# Side-chain recognition between a nanobody and a Dyadobacter response regulator

The target is a response regulator transcription factor from an unclassified Dyadobacter, possibly a single domain of it.

Target sequence: MFTKREHEVLMLIGKGYNSAVIAEKLFISLETIRKHRANINKKLRQLGAEDVKLNVFAIRYANLNRSTT

Starting nanobody: QVQLVESGGGLVQAGGSLRLSCAASGRTVVIYGMGWFRQAQGKEREFVATIHFIILKTYYTNSVKGRFTISRDDATNTVYLQMNSLKPEDTAIYYCAAAEGLNVKKRLREDYYAYWGQGTQVTVSS

Structure prediction before any mutation:
């Protein structure tokens, strides 16, 4: 399961925003975004999803999650 | 709540083809994968095929590889199972199943799938 912050980061990556814009939108540092991305990648490996690059995963994740939240 | 409705089952001669459909409706949760299981009379239900909606990979049990194809319509919550070169051994009730978990490693397990259709009968005569 992704944390609330990881979910928010994934949704914004999936919408095409770069890390600088995400940091601005979430009111956190670039360093904090980099840590969230690293933690997300670790979870992708645990879930068996490591074959998909993070940006591609995030696009598909955001598309699937748009209509339920 | 997700409701799954299978269609396309029936009676077919050996060597023939059928196409099963499974439509998902009533979405209050995100579905990350859908698949097909089958149960022949007197046997335990077994995995047939699955497709993961983020990885976009398909997985098949060995006995159907090269004969069955699972696919998804990205615009709808519908998956299909194209069944070619059917054999009498393929006779079973075919169940559509849907998973709300992300864990790709559990994709073959029945308990990974939270939602199930009522099943559609496929009968292959020799």
């Amino acid at each position: 399961m992704f944390t609330k912050r990881e979910h928010e980061v994934l949704m914004l990556i999936g919408k095409g925003y770069n890390s600088a814009v995400i940091a601005e939108k979430l009111f956190i540092s670039l360093e904090t975004i980099r840590k969230h991305r690293a933690n997300i990648n670790k979870k992708l490996r645990q879930l068996g999803a490591e074959d998909v690059k993070l940006n591609v995963f995030a696009i598909r994740y955001a598309n699937l999650n748009r209509s339920t939240t | 709540q997700v409701q799954l409705v299978e269609s396309g089952g029936g009676l077919v001669q050996a060597g023939g083809s059928l196409r099963l459909s499974c439509a998902a409706s009533g979405r209050t949760v995100v579905i990350y994968g859908m698949g097909w299981f089958r149960q022949a009379q007197g046997k335990e239900r077994e995995f047939v095929a699955t497709i993961h909606f983020i990885i976009l990979k398909t997985y098949y049990t060995n006995s159907v590889k090269g004969r069955f194809t699972i696919s998804r319509d990205d615009a709808t919550n519908t998956v299909y199972l194209q069944m070619n070169s059917l054999k009498p051994e393929d006779t079973a009730i075919y169940y559509c199943a849907a998973a709300e978990g992300l864990n790709v490693k559990k994709r073959l397990r029945e308990d990974y799938y939270a939602y199930w259709g009522q099943g559609t009968q496929v009968t292959v005569s020799s």

Numbering runs sequentially along each chain and follows no antibody scheme. The site comprises the target's helical residues Arg45 to Leu47, Phe57, Arg60, Tyr61, Leu64 and Asn65, and loop residues including Met1, Phe2 and Gly48 to Val52. Initially, the binder's CDR1 meets target Tyr61, Leu64 and Asn65, CDR2 lies around Phe57, Arg60 and Val52, and CDR3 covers Phe2, Leu47 and Gly48.

All structures and binding outcomes here are computer predictions, not measurements. Each candidate makes replacements in the running best binder and is compared with it.

## Candidate 1: positions 32 and 56

Tyr32Asp with Leu56Arg ranks far worse, and the complex cannot be modelled reliably. Binder Tyr32 normally rests against target Tyr61 and Leu64 and hydrogen-bonds to Asn65, while Leu56 leans on target Arg60. A short, charged aspartate probably cannot replace the ring, although both replacements may contribute.

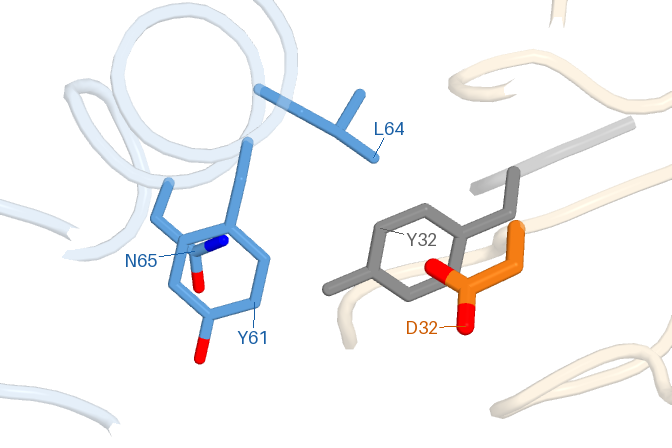
Tyr32Asp beside target Tyr61, Leu64 and Asn65, with the old side chain gray, the new one orange and target residues blue. Here and below, any dashes link polar atoms that lie close in one sampled model; the description keeps to bonds found in a majority of the models.

## Candidate 2: positions 27 and 103

Arg27Asn with Asn103Glu is predicted to bind much more weakly. Position 27 loses only a glancing contact. Whereas binder Asn103 sits against target Leu47, the longer glutamate merely brushes Gln46 and Leu47. Binder Val104 gains contact with Leu47, but Lys105 leaves target Gly48, suggesting a shifted CDR3.

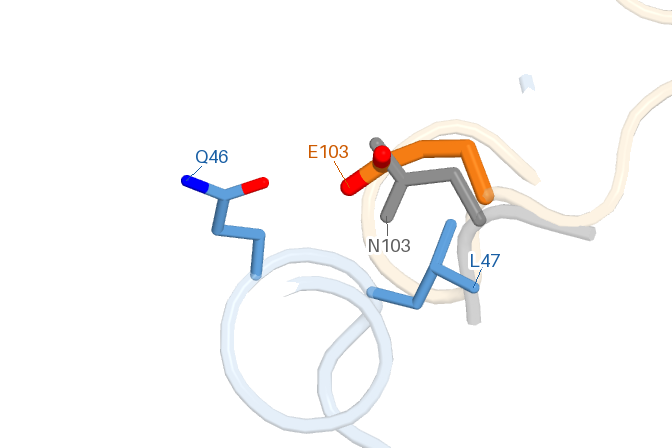
Asn103Glu with target Gln46 and Leu47.

## Candidate 3: positions 102 and 103

Leu102Tyr and Asn103Tyr are together predicted to be highly damaging. No dependable arrangement emerges. The original residues both touch target Leu47, and Leu102 also reaches Phe2, so adjacent aromatic rings may crowd this patch.

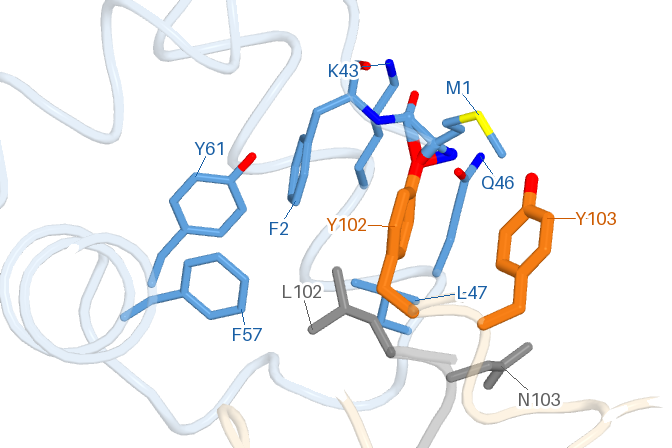
Leu102Tyr and Asn103Tyr near target Phe2, Leu47, Phe57 and Tyr61.

## Candidate 4: positions 103 and 107

Asn103Asp with Arg107Tyr ranks better and becomes the running best. Aspartate, similar in shape to asparagine, stays against target Leu47, and neither residue at 107 makes lasting contact. Binder Lys105 exchanges its contact with target Gly48 for a hydrogen bond to the Gln46 backbone. That bond may help, but neither replacement can be credited alone.

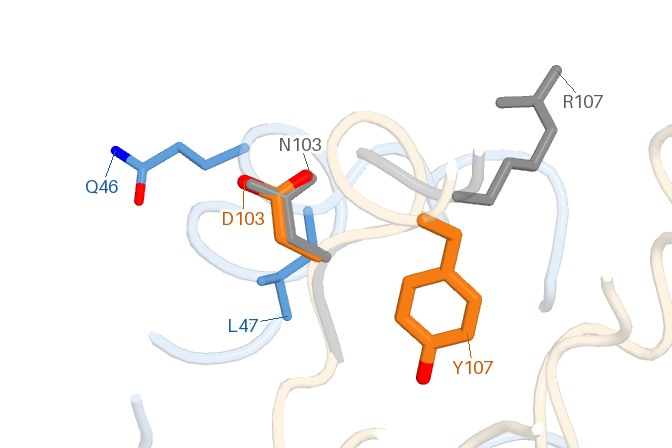
Asn103Asp and Arg107Tyr, shown with target Gln46 and Leu47.

## Candidate 5: positions 54, 55, 103 and 104

Combining Ile54Trp, Ile55Leu, Asp103Asn and Val104Tyr ranks much worse. The model finds no convincing complex. Binder Ile54 had nestled among target Phe57, Arg60, Tyr61 and Leu64, Ile55 against Ala49 and Val52, and Val104 against Leu47 and Gly48. Since 54 and 104 also form backbone hydrogen bonds, large rings there could prevent the necessary close approach.

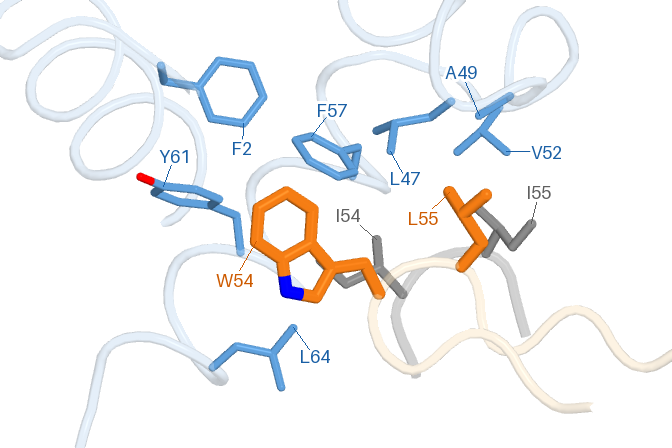
Ile54Trp and Ile55Leu among target Ala49, Val52, Phe57, Tyr61 and Leu64.

## Candidate 6: positions 30 and 102

Val30Ser with Leu102Asn is predicted to be very damaging, leaving the binder's placement uncertain. Val30 had touched target Leu64, Asn65 and Thr68, and Leu102 target Phe2 and Leu47. Polar substitutes plausibly cover these largely nonpolar surfaces less well.

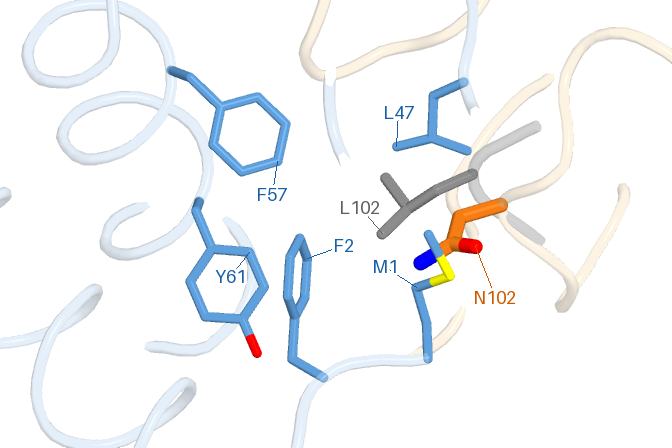
Leu102Asn near target Met1, Phe2 and Leu47.

## Candidate 7: positions 56 and 102

The pair Leu56Glu and Leu102Trp ranks far worse. Glutamate might in principle pair with target Arg60, which Leu56 touches, but no trustworthy structure results. Tryptophan may be too bulky for leucine's place beside target Phe2 and Leu47.

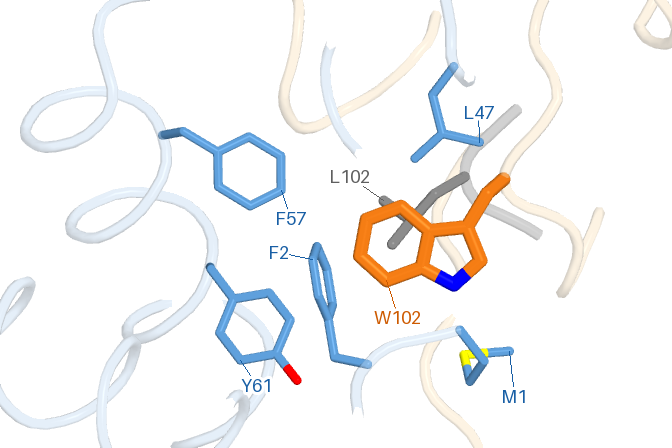
Leu102Trp with target Phe2, Leu47, Phe57 and Tyr61.

## Candidate 8: positions 32 and 102

With Tyr32Trp and Leu102Tyr, binding is predicted to be much weaker, and the docking is again unresolved. Both replacements enlarge side chains already in contact, one at target Tyr61 and Leu64, the other at Phe2 and Leu47. Tryptophan also lacks the hydroxyl available for bonding to target Asn65.

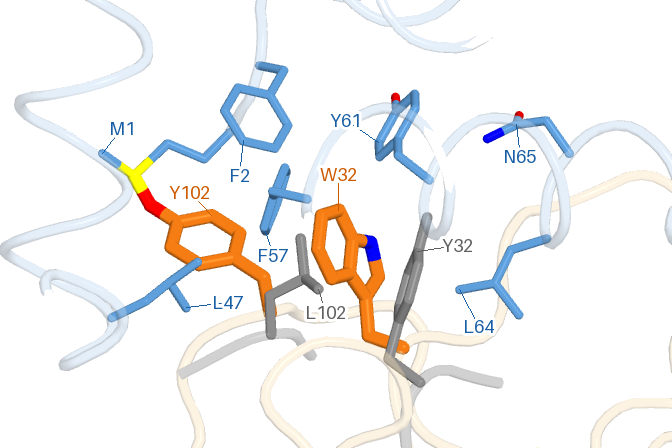
Tyr32Trp and Leu102Tyr with target Phe2, Leu47, Tyr61, Leu64 and Asn65.

## Candidate 9: positions 56 and 103

Leu56Phe with Asp103Gly ranks much worse. Phenylalanine preserves the contact with target Arg60, but glycine scarcely reaches Leu47, and binder Lys105 loses its bond to the target's Gln46 backbone. Glycine's flexibility may loosen CDR3.

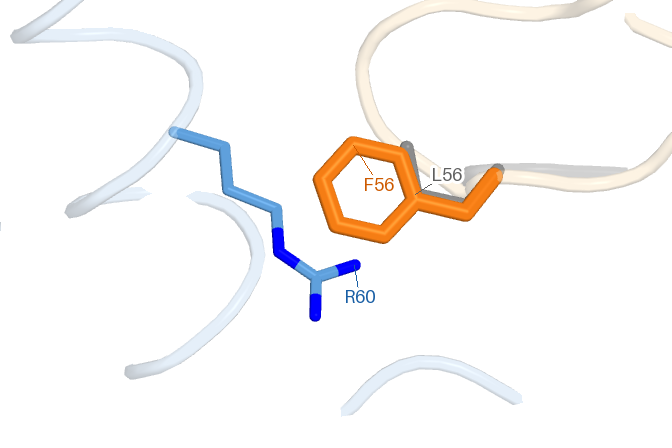
Leu56Phe beside target Arg60.

## Candidate 10: positions 54, 56, 103 and 105

Ile54Val, Leu56Arg, Asp103Asn and Lys105Arg are together predicted to bind more tightly, and all carry forward. Valine retains contact with target Phe57 and the backbone bond to Arg60, though it touches less than isoleucine. Arg56 lies against target Arg60 despite their like charges, and Asn103 remains on Leu47.

The clearest gain is at binder Arg105, which hydrogen-bonds to the target backbone at both Arg45 and Gln46 and forms a salt bridge with Glu50. Its broad guanidinium group can serve several acceptors at once, a plausible but unisolated source of the improvement.

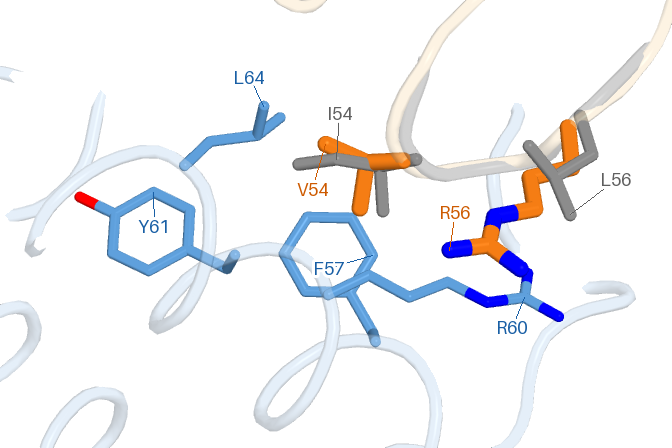
Ile54Val and Leu56Arg with target Phe57, Arg60, Tyr61 and Leu64.

## Candidate 11: positions 56 and 105

Arg56Lys with Arg105Ser ranks worse. Lysine still touches target Arg60, but serine has no stable partner. It is presumably too short to replace arginine's bonds to target Arg45, Gln46 and Glu50.

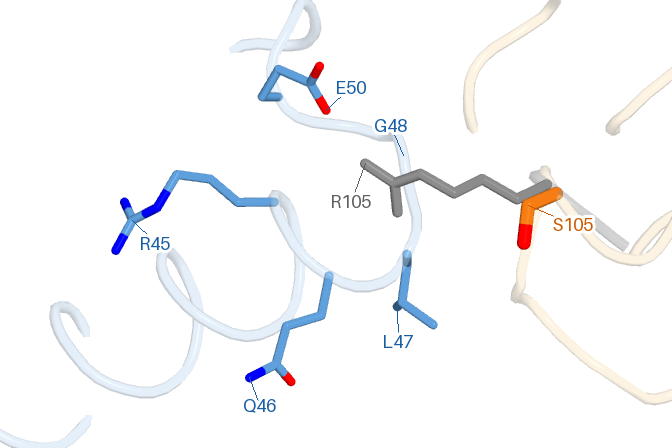
Arg105Ser near target Arg45, Gln46 and Glu50.

## Candidate 12: positions 102 and 105

Weaker binding is predicted for Leu102Met with Arg105Phe. Methionine keeps target Phe2 and Leu47 while trading Met1 for Tyr61. Phenylalanine settles on target Leu47 and Gly48, and binder Val104 loses its Gly48 contact. The new nonpolar contacts apparently do not repay the loss of arginine's hydrogen bonds and salt bridge.

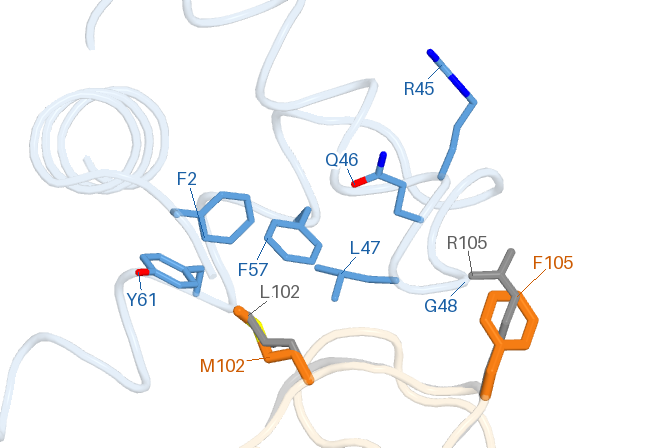
Leu102Met and Arg105Phe with target Phe2, Arg45, Gln46, Leu47, Gly48 and Tyr61.

## Candidate 13: positions 27, 30, 32 and 54

Arg27Glu, Val30Ile, Tyr32Phe and Val54Leu together rank far worse. Position 27 stays out of contact, and Ile30 loses target Thr68. Leu54 extends to target Arg60, Tyr61 and Leu64, but Phe32 cannot hydrogen-bond to Asn65, and binder Arg105 loses its bridge to target Glu50. These polar losses may outweigh the added packing.

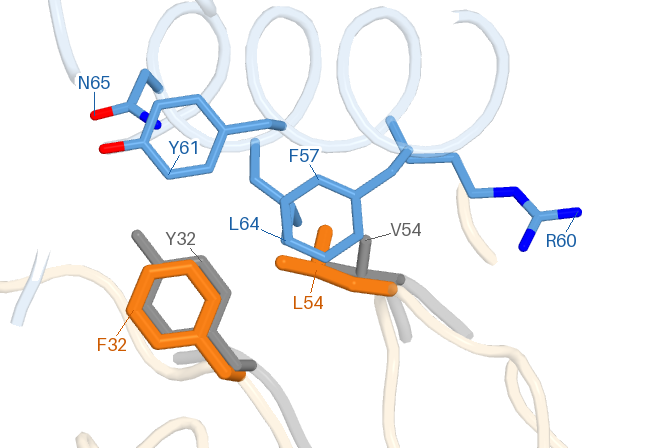
Val54Leu and Tyr32Phe with target Phe57, Arg60, Tyr61, Leu64 and Asn65.

## Candidate 14: positions 27, 28, 32 and 104

The combination of Arg27Lys, Thr28Ala, Tyr32Gln and Val104Ile is predicted to be highly damaging. Little contact is at stake at 27 and 28, and Ile104 preserves valine's interactions. Gln32, however, only grazes target Leu64 and Asn65, making the missing ring a likely cause. Binder Ile55 also parts from target Val52.

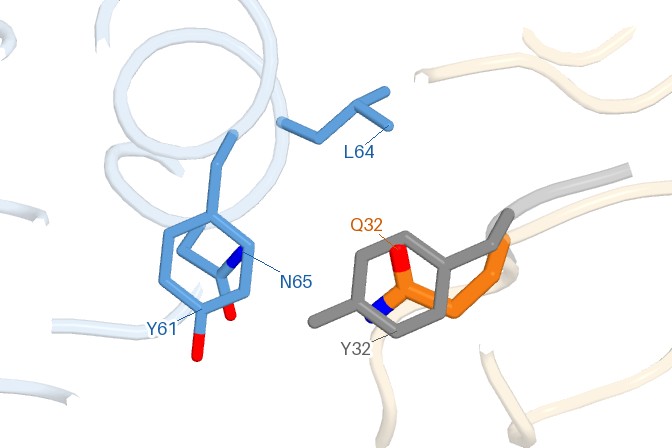
Tyr32Gln beside target Tyr61, Leu64 and Asn65.

## Candidate 15: positions 56 and 105

Arg56Pro with Arg105Ala ranks much worse. Proline touches target Val52 and Arg60, and CDR2 gains contacts, including a bond from binder Lys57 to the target's Gly48 backbone. Yet alanine loses all of arginine's interactions, while binder Ile55 and Val104 lose target Val52 and Gly48 respectively. The gains seem insufficient to compensate.

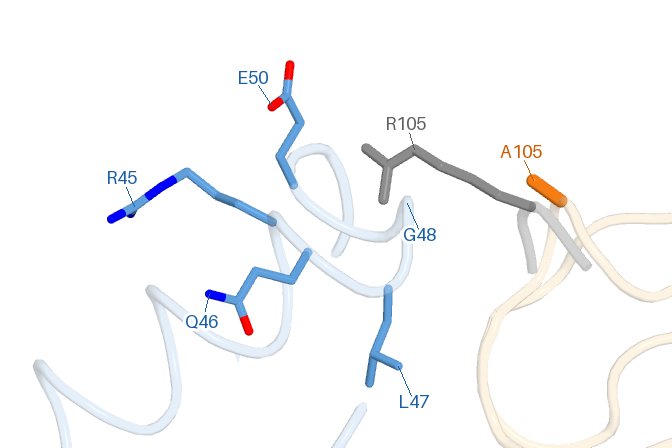
Arg105Ala near target Arg45, Gln46 and Glu50.

## Candidate 16: positions 28 and 53

Thr28Leu with Phe53Lys is predicted to bind far more weakly, with no reliable model of the complex. The original residues only skim target Thr68 and Leu64 respectively, so direct contacts do not explain the result. Phe53 might instead support the binder's loop structure.

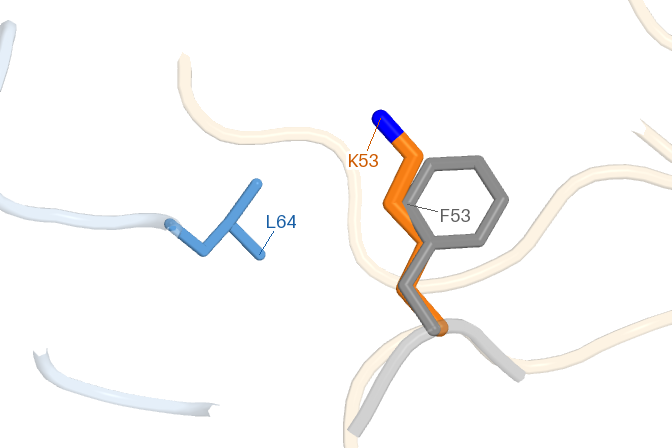
Phe53Lys beside target Leu64.

## Candidate 17: positions 32 and 102

Tyr32Phe and Leu102Phe together rank far worse. Phe32 keeps target Tyr61 but loses Leu64 and the Asn65 bond. Phe102 retains target Leu47 while exchanging Met1 and Phe2 for Phe57, and binder Ile55 loses target Val52. Hydrophobicity alone does not appear sufficient at these positions.

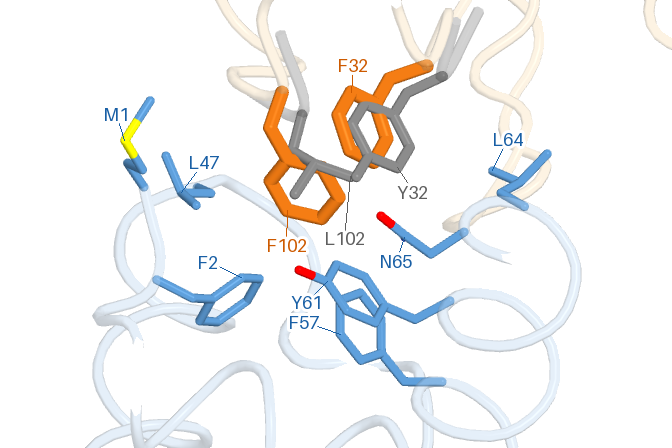
Leu102Phe and Tyr32Phe with target Phe2, Leu47, Phe57, Tyr61, Leu64 and Asn65.

## Candidate 18: positions 32 and 54

Tyr32His with Val54Met is predicted to be severely damaging, and no credible binding geometry appears. Histidine may not span tyrosine's reach from target Tyr61 to Asn65, while flexible methionine may fit beside target Phe57 less well than compact valine.

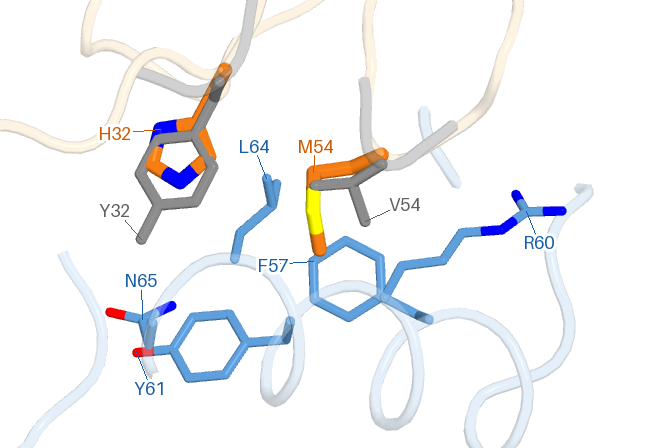
Val54Met and Tyr32His among target Phe57, Arg60, Tyr61, Leu64 and Asn65.

## Candidate 19: positions 27 and 107

Arg27Gln with Tyr107Arg ranks better and becomes the running best. Neither position holds the target before or after, so any effect is probably indirect. Binder Ile55 gains a backbone hydrogen bond to target Arg60, and Arg105 gains contact with target Gly48.

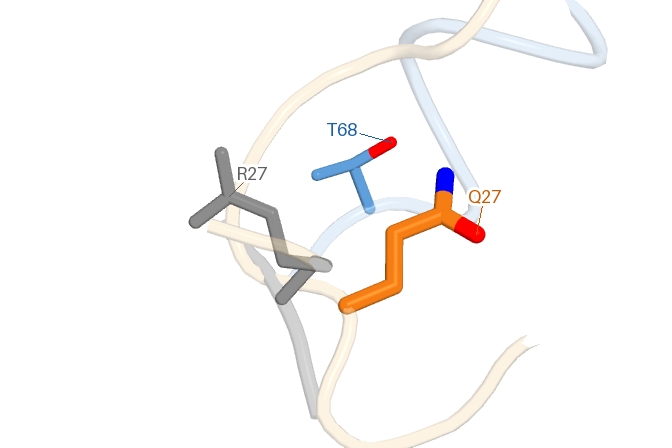
Arg27Gln with target Thr68.

## The resulting design

Candidate 19 is the best overall, ranking far better than the start with a confidently predicted interface. Positions 103 and 107 have reverted, leaving Arg27Gln, Ile54Val, Leu56Arg and Lys105Arg.

Final nanobody: QVQLVESGGGLVQAGGSLRLSCAASGQTVVIYGMGWFRQAQGKEREFVATIHFVIRKTYYTNSVKGRFTISRDDATNTVYLQMNSLKPEDTAIYYCAAAEGLNVRKRLREDYYAYWGQGTQVTVSS

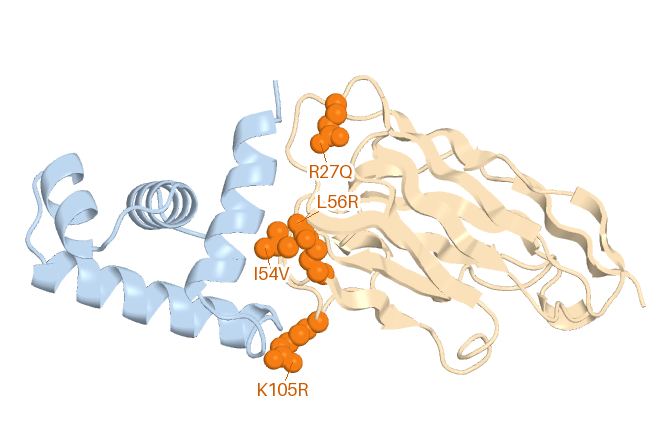
The final complex, with the target pale blue, the binder pale orange and side chains that differ from the start as orange spheres.

## What this target asks of a binder

Because replacements always come in groups, individual preferences are inferred. In CDR1, the predictions favor Val30 against target Leu64 and Asn65, and Tyr32 with both its ring and its hydroxyl. In CDR2, they favor compact, branched Val54 and Ile55, which cover target Phe57, Tyr61, Ala49 and Val52 and bond through their backbones to Arg60. Arginine at binder position 56 is tolerated despite its like-charged neighbor.

In CDR3, they favor Leu102 at target Phe2, a short asparagine or aspartate at 103 against Leu47, and Val104 bonded backbone to backbone with Leu47. Arginine suits position 105, where it reaches target Glu50 and the Arg45 and Gln46 backbone.

The predictions argue against replacing binder Tyr32 or Leu102, crowding positions 54 and 102 to 104 with aromatic rings, and putting a short or nonpolar side chain at 105.